Designing a minibinder against Trichinella myoglobin

The target is myoglobin from Trichinella: MKWIFVFITVALGLAYASDTSSCDLIKEQWAKIEINNENGGELYKWFFTEKPEFATYFQLDNVNPAEIAKTERFQALGKAFLERVKKLVNVCDDEKKLKSEVTILKNEHDPRNVGLDQLKQVRPILVKFLQSKTGLTDQQTSAWDEMLKKFEAAYKSL

The starting binder has this sequence: SEEGLSPDEKKKRRIQREMYEDAKENLKQTKDPKKKKALRKMIAALEDAKEKGETIFASIPFILLALMNQ

Folding the sequences together gives this model.
Amino acid sequence: MKWIFVFITVALGLAYASDTSSCDLIKEQWAKIEINNENGGELYKWFFTEKPEFATYFQLDNVNPAEIAKTERFQALGKAFLERVKKLVNVCDDEKKLKSEVTILKNEHDPRNVGLDQLKQVRPILVKFLQSKTGLTDQQTSAWDEMLKKFEAAYKSL
Amino acid sequence: SEEGLSPDEKKKRRIQREMYEDAKENLKQTKDPKKKKALRKMIAALEDAKEKGETIFASIPFILLALMNQ
Repeated sequence: MKWIFVFITVALGLAYASDTSSCDLIKEQWAKIEINNENGGELYKWFFTEKPEFATYFQLDNVNPAEIAKTERFQALGKAFLERVKKLVNVCDDEKKLKSEVTILKNEHDPRNVGLDQLKQVRPILVKFLQSKTGLTDQQTSAWDEMLKKFEAAYKSL
Repeated sequence: SEEGLSPDEKKKRRIQREMYEDAKENLKQTKDPKKKKALRKMIAALEDAKEKGETIFASIPFILLALMNQ
């Protein structure tokens, strides 16, 4: 009896230790990032750094991305983007809720001819942003890649 | 009408209108056919959003990415 309880306790402890999900790691990291105008601007700093051709569509050729990050426009655009990522992170461990959020996102983008190919291109920008805000370990990188796989699977199921 | 909108939503709509007007002005000054095509599609997306009473803030970078891949 006593040794059976010890074995059951150890087995349950090992099971709980092995159940740390990619989603839990992402939620822990994301919680360190305040969603505000400043961080929204910093996200767009990385958009313009990684995709300098964006500047031509906004008449910002030769403007330093760090200065773009301080503008009301890109702070607001970036904050809205981070709010969308937060919604996905909040539901990454719930298949039904994730599919519901992905459906909303797909319905917003289909009329504008935006599909998975474009949505997946945010990964390098998000990586740079995460590195700058919290650092990014190999384990965290793998967790975000698993999140993107869940996102892609949900998107394709629609 | 903007009555009943939160201050944050009014700000988003103002910024979206400013982006629309700037895109139209940029189209007049742009000579590159690829940029002109992309600006026309961005303008059309902003017009559609206005007609539907929507803001498309989270979609803007993806619309640009789609246009750059053409």

Every structure and outcome here is a computed prediction, and none has been measured in an assay.

1. How does p.Lys12Met, in the binder's first helix, compare with the starting design? It comes out behind in the prediction, so the start remains the running best. The lysine lies just within reach of target Glu83, whereas methionine only grazes target Ala80. Removing a positive charge near a carboxylate may cost some attraction. Binder Leu39 and Pro61 also lose contact with target Tyr57 and Tyr44, respectively.

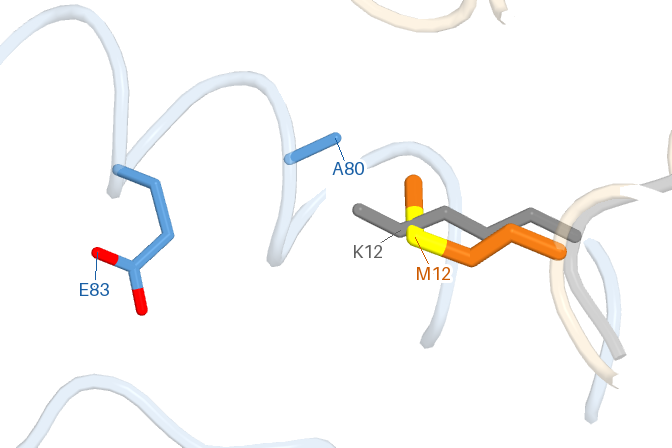
The p.Lys12Met mutation beside target Ala80 and Glu83, with the old side chain gray, the new one orange and target residues blue. Throughout, dashed lines are the polar contacts of just the one model drawn; the discussion ignores those that don't recur across predictions.

2. What does p.Met19Gly do, further along the same helix? The mutant falls far behind in the prediction and is dropped. Methionine rests against target Arg73 and Leu77, while the glycine mutant cannot be placed reliably on the target. Glycine offers no side chain to cover that surface and tends to destabilize helices, and either effect could be responsible.

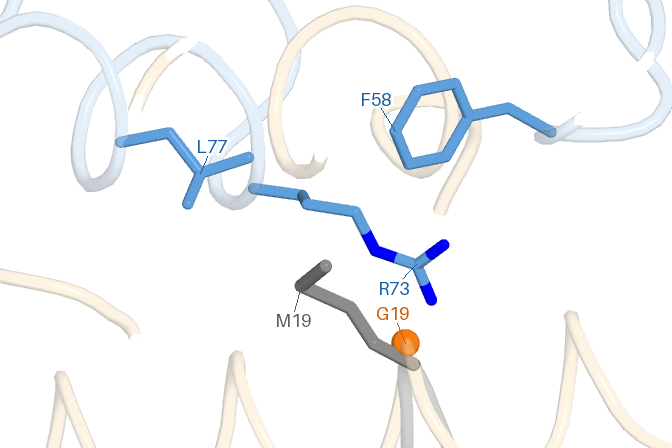
The p.Met19Gly mutant laid onto the earlier design's pose, with target Phe58, Arg73 and Leu77.

3. How does the binder fare with p.Lys35Leu in its second helix? It comes out ahead in the prediction and becomes the running best. Lysine lies against target Thr56, but leucine meets target Tyr57, as binder Met42 now does too. Nonpolar side chains probably suit that aromatic ring, enough to offset the loss of binder Ala38's contact with it and of hydrogen bonds from binder Asn26 and Gln29.

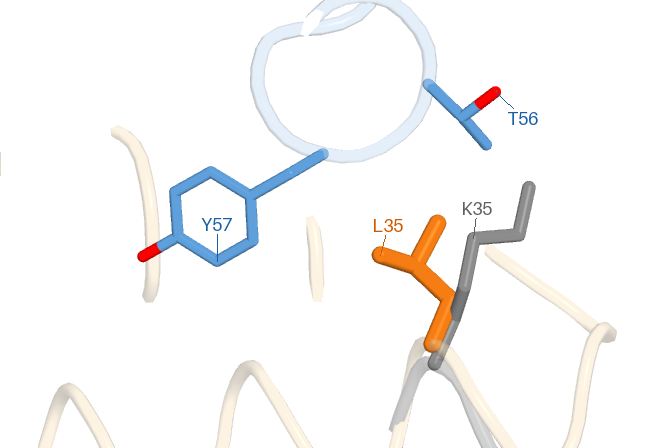
Binder p.Lys35Leu with target Thr56 and Tyr57.

4. What follows from adding p.Asn26His in the first helix? The prediction puts this mutant ahead, and the histidine is carried forward. In the running best, asparagine simply leans on target Gln59. Histidine keeps that contact, lies against target Tyr57 and hydrogen-bonds to its backbone. A ring that offers both a flat face and polar nitrogens plausibly fits this partly polar site better.

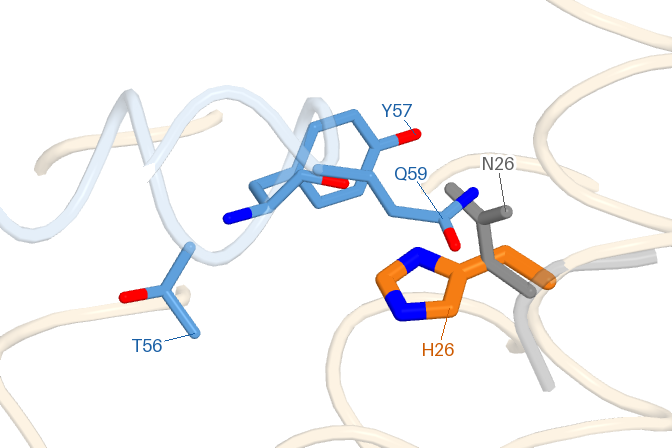
Binder p.Asn26His with target Thr56, Tyr57 and Gln59.

5. Does p.Asn69Gln, in the binder's C-terminal tail, make a difference? It comes out about level in the prediction, and asparagine stays. Both amides hydrogen-bond to target Gln121, so the extra methylene seems to buy nothing.

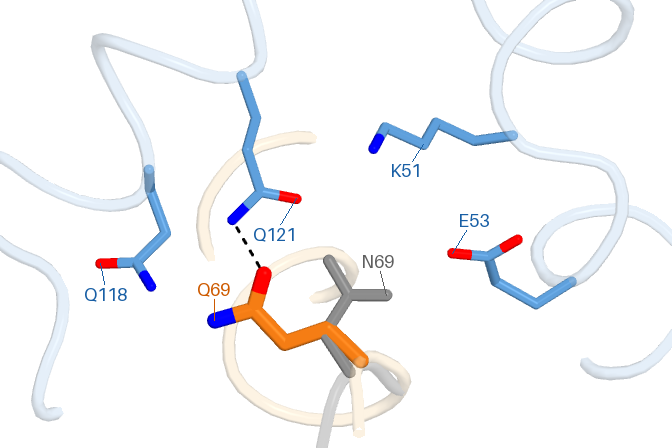
Binder p.Asn69Gln with target Lys51, Glu53, Gln118 and Gln121.

6. What is the effect of p.Asp8Asn, near the beginning of the first helix? This mutant lands far behind in the prediction and is set aside. Aspartate makes only marginal contact with target Lys79, yet with asparagine the model finds no dependable binding arrangement. The negative charge may attract that lysine or stabilize the helix's N-terminal end, but so faint a contact does not explain the size of the drop.

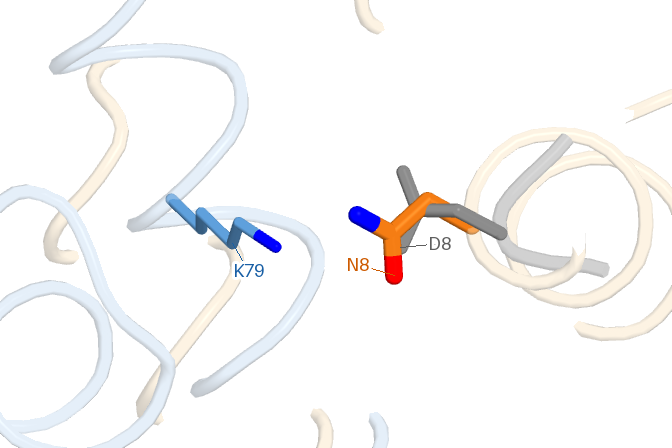
The p.Asp8Asn mutant laid onto the earlier design's pose, with target Lys79.

7. How do p.Phe57Leu, p.Leu65Ile and p.Leu67Ile fare together in the third helix? They come out ahead in the prediction, and all three enter the running best. Binder Phe57 spans target Ala76, Leu77 and Ala80, while leucine keeps only Leu77. Binder Ile65 retains the old contacts with target Lys51, Phe54 and Gln121 and adds Gln118. Binder Ile67 brushes target Tyr57, where leucine had no lasting contact. Elsewhere, binder His26 and Leu35 ease away from that tyrosine's side chain. The reshaped nonpolar face may fit better, but no single mutation can take the credit.

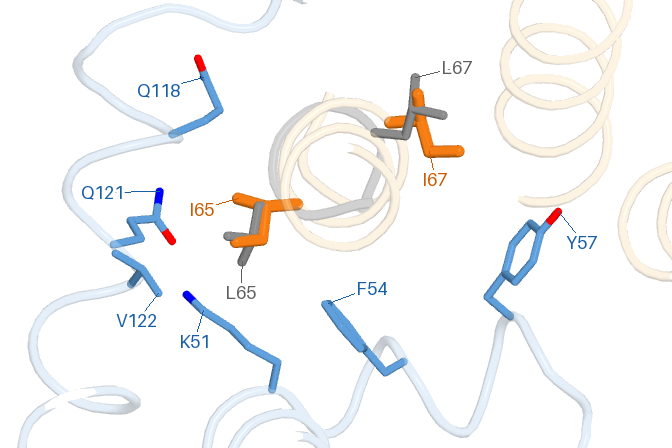
Binder p.Leu65Ile and p.Leu67Ile with target Lys51, Phe54, Tyr57, Gln118, Gln121 and Val122.

8. What about p.Glu54Asp, in the loop before the third helix? The prediction is essentially unchanged, so glutamate remains. It only skims target Arg112, and the shorter aspartate makes no persistent contact with the target. That fleeting touch appears to contribute little.

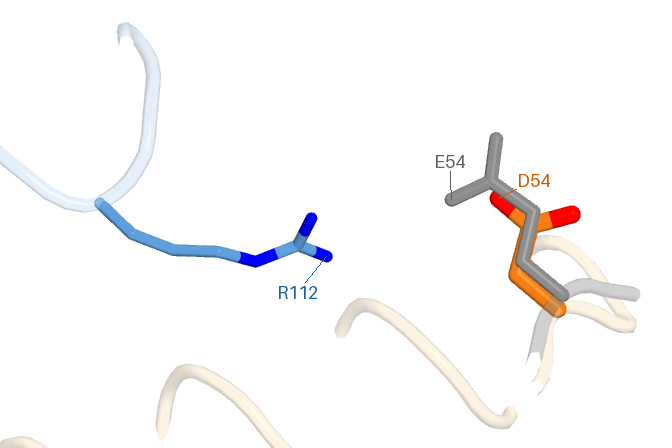
Binder p.Glu54Asp with target Arg112.

9. Where does a mutant with p.Leu35Met and p.Ala49Lys in the second helix and p.Phe62Tyr in the third stand? It comes out behind the running best in the prediction and is not kept. Binder Met35 reaches target Thr56 and Tyr57 more fully than leucine does, while binder Lys49 loses alanine's light touch on target Arg112. Binder Tyr62 stays among target Phe81, Val114, Leu119 and Val122, trading Gln118 for His109. A hydroxyl in this greasy pocket could be costly, as could a positive charge near the arginine, but the effects cannot be separated.

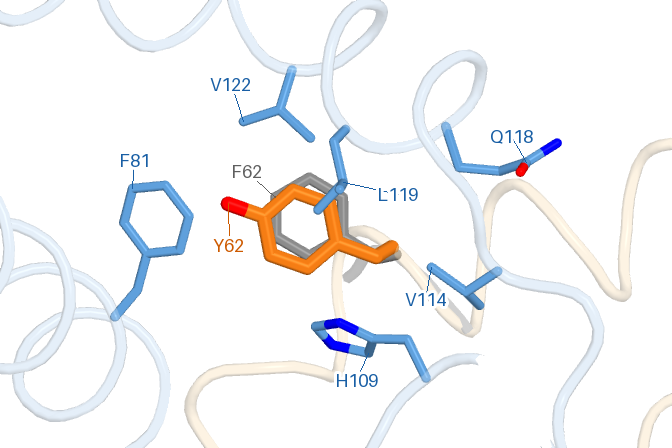
Binder p.Phe62Tyr with target Phe81, His109, Val114, Gln118, Leu119 and Val122.

10. What happens with p.Ala58Met, early in the third helix? It finishes roughly even in the prediction, and alanine is retained. Alanine touches target Ala80 and Arg84, and methionine extends to Phe81 and His109 as well. There seems to be room for a long, flexible side chain, though the added contact brings no predicted gain.

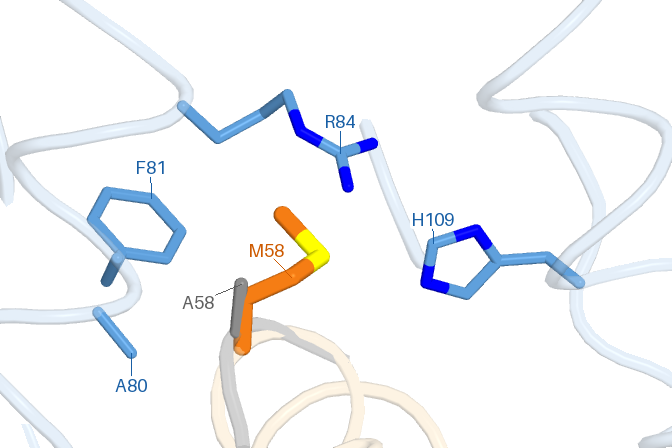
Binder p.Ala58Met with target Ala80, Phe81, Arg84 and His109.

11. What comes of combining p.Met42His in the second helix with p.Ala58Ser and p.Phe62Ile in the third? The prediction places the mutant behind, leaving the running best as it is. Binder His42 keeps methionine's contact with target Tyr57 and adds a hydrogen bond. Binder Ser58 holds target Ala80 but loses Arg84, and binder Ile62 gains target His109 but loses Phe81. Giving up the aromatic pairing with Phe81 is a plausible cost, although any of the mutations may contribute.

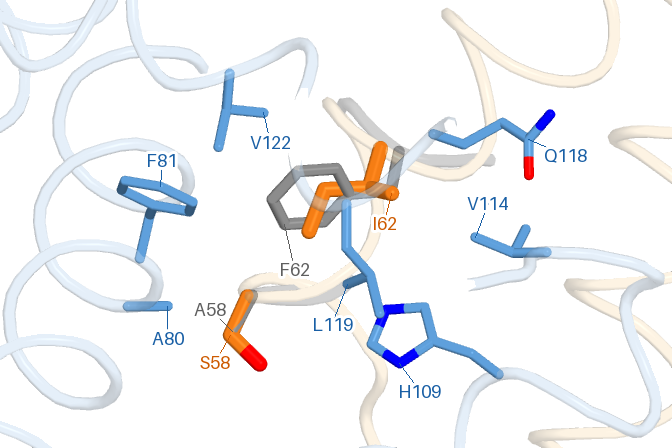
Binder p.Phe62Ile and p.Ala58Ser with target Ala80, Phe81, His109, Val114, Gln118, Leu119 and Val122.

12. How does the binder respond to p.His26Ser in the first helix, with p.Pro61Tyr and p.Ile65Gln in the third? It comes out far behind in the prediction, and none is adopted. No trustworthy complex emerges, so only the old contacts offer clues. Binder Pro61 nestles among target Tyr44, Phe47, Phe54 and Phe81, where tyrosine may be too bulky. Glutamine puts a polar group where binder Ile65 meets target Phe54, and serine may be too short to preserve binder His26's bond to the target backbone. Which matters most is unresolved.

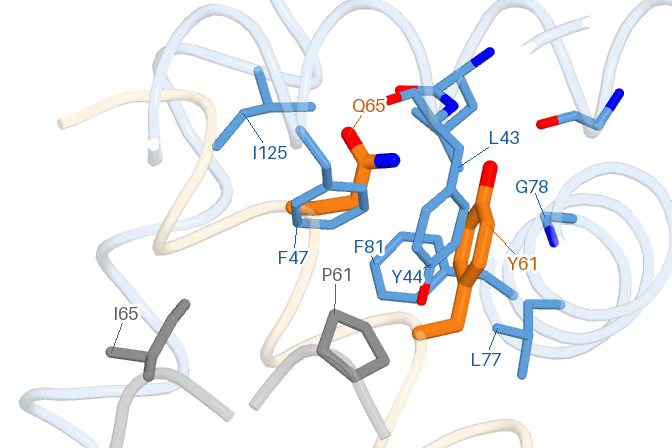
Binder p.Pro61Tyr and p.Ile65Gln laid onto the earlier design's pose, with target residues including Leu43, Tyr44, Phe47, Leu77 and Phe81.

13. How does p.Leu57Met, at the start of the third helix, compare? Neither version pulls ahead in the prediction, so leucine stays. Methionine preserves the contact with target Leu77 and adds Ala76. Either aliphatic side chain appears adequate for this nonpolar patch.

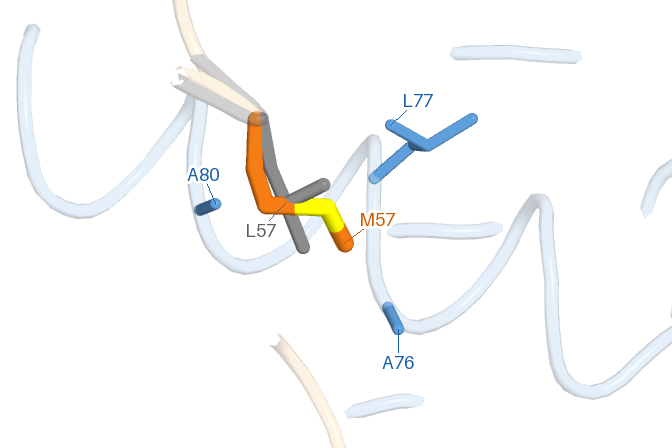
Binder p.Leu57Met with target Ala76, Leu77 and Ala80.

14. What results from p.Glu54Pro in the loop, together with the nearby p.Leu57Lys and p.Ala58Val? The mutant ends up far behind in the prediction and is discarded. Its position on the target is too uncertain to read contacts from. Lysine brings a charge to where binder Leu57 meets target Leu77, and proline restricts the loop's backbone. Valine branches close to the backbone and may fit beside target Ala80 less easily than alanine or methionine. Each is a possible cause.

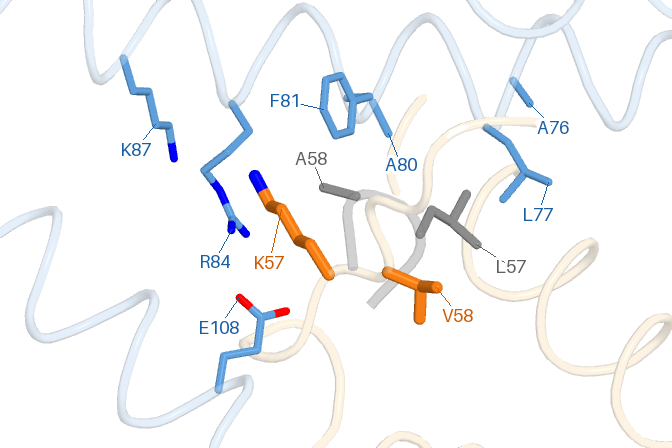
Binder p.Ala58Val and p.Leu57Lys laid onto the earlier design's pose, with target residues including Ala76, Leu77, Ala80, Phe81 and Arg84.

15. What does p.Asp48Gln do in the second helix? The two designs come out about level in the prediction, and aspartate is kept. Its salt bridge with target Arg112 gives way to glancing contacts with Pro111 and Arg112. Binder Lys52 also no longer sits near that arginine, so relief of repulsion may offset the loss, or the bridge may simply be worth little.

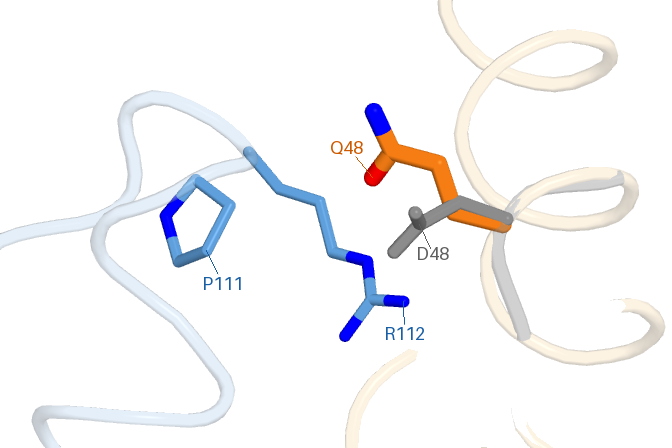
Binder p.Asp48Gln with target Pro111 and Arg112.

16. How does p.Met42Val in the second helix fare alongside p.Ile63Trp and p.Ile65Lys in the third? The combination trails far behind in the prediction and goes no further. The model cannot settle on a bound arrangement. Valine may fall short of target Tyr57, which binder Met42 covers, and tryptophan adds much bulk where binder Ile63 meets target Arg112. Lysine places a positive charge where binder Ile65 touches target Phe54 and Lys51. These remain untested as separate explanations.

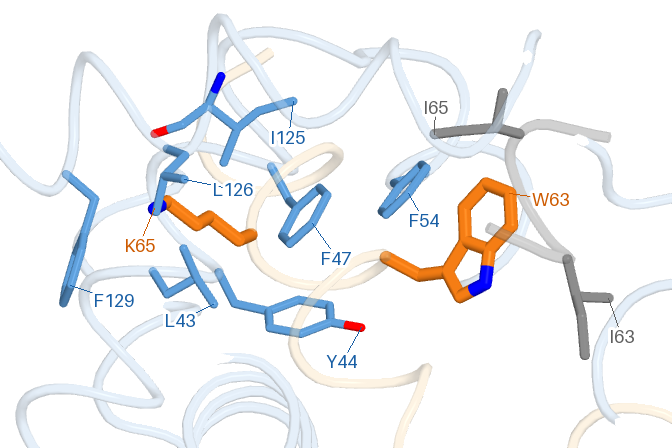
Binder p.Ile65Lys and p.Ile63Trp laid onto the earlier design's pose, with target residues including Tyr44, Phe47, Phe54 and Ile125.

17. Does p.Met68Ile, at the end of the third helix, alter the standing? The prediction shows about a tie, and methionine remains. Isoleucine keeps target Glu53 but exchanges Thr56 and Tyr57 for Phe54. Meanwhile binder His26 and Leu35 close in on target Tyr57, which may compensate.

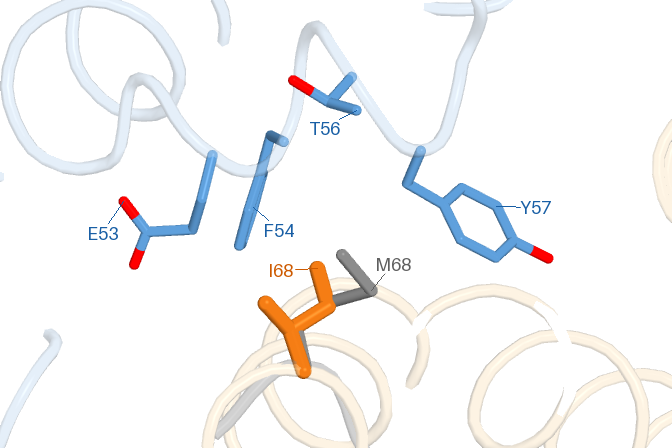
Binder p.Met68Ile with target Glu53, Phe54, Thr56 and Tyr57.

18. What is the outcome of p.Lys11Tyr in the first helix, p.Thr55Ile in the loop and p.Leu57Tyr in the third helix? This mutant comes out far behind in the prediction, and the running best stands. Binder Tyr11 adds a hydrogen bond to target Glu72 and a contact with Ala76, while neither residue at binder position 55 engages the target. The tyrosine at binder position 57 covers target Ala76 and Ala80 as well as Leu77. However, binder Asp8 loses a salt bridge to target Lys79, and binder Ala58 and Pro61 lose target Arg84 and Phe81, respectively. The new rings may displace the binder, though no one mutation can be blamed.

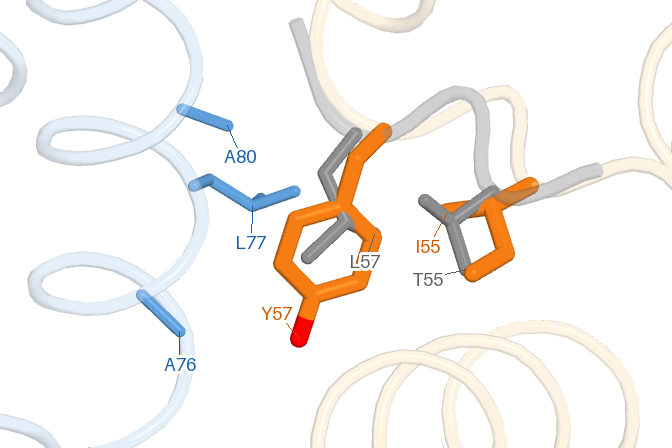
Binder p.Leu57Tyr and p.Thr55Ile with target Ala76, Leu77 and Ala80.

The best design overall is mutant 7, which carries p.Asn26His, p.Lys35Leu, p.Phe57Leu, p.Leu65Ile and p.Leu67Ile. It comes out far ahead of the start in the prediction, with a confidently modelled interface.

Its sequence is: SEEGLSPDEKKKRRIQREMYEDAKEHLKQTKDPKLKKALRKMIAALEDAKEKGETILASIPFILIAIMNQ

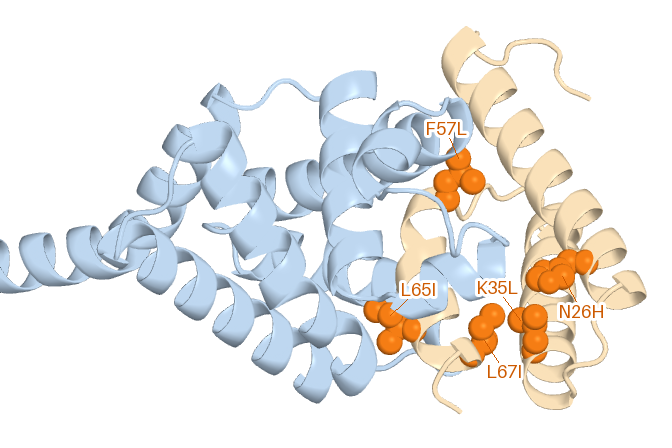
The whole final complex, with the target pale blue, the binder pale orange and side chains that differ from the start as orange spheres.

The predictions favor a largely nonpolar third helix on the binder. Its compact Pro61 sits among target Tyr44, Phe47, Phe54 and Phe81, and its Phe62 meets target Phe81, Val114, Leu119 and Val122. Binder Leu64 and Ile65 cover target Phe54, while leucine or methionine at binder position 57 suits target Leu77, which binder Met19 also touches. Around target Tyr57, the predictions favor leucine over lysine at binder position 35, and histidine over asparagine at position 26, where it bonds to the target backbone.

Among charged residues, they favor keeping binder Asp8 and Lys12, which pair with target Lys79 and Glu83 in the final model. The salt bridge from binder Asp48 to target Arg112 appears dispensable. They disfavor glycine at binder position 19 and, on the weaker evidence of combined mutations, replacing Phe62, enlarging Pro61 or putting polar or charged side chains at positions 57 and 65. Extra contact alone, as with methionine at binder position 57 or 58, does not improve predicted binding.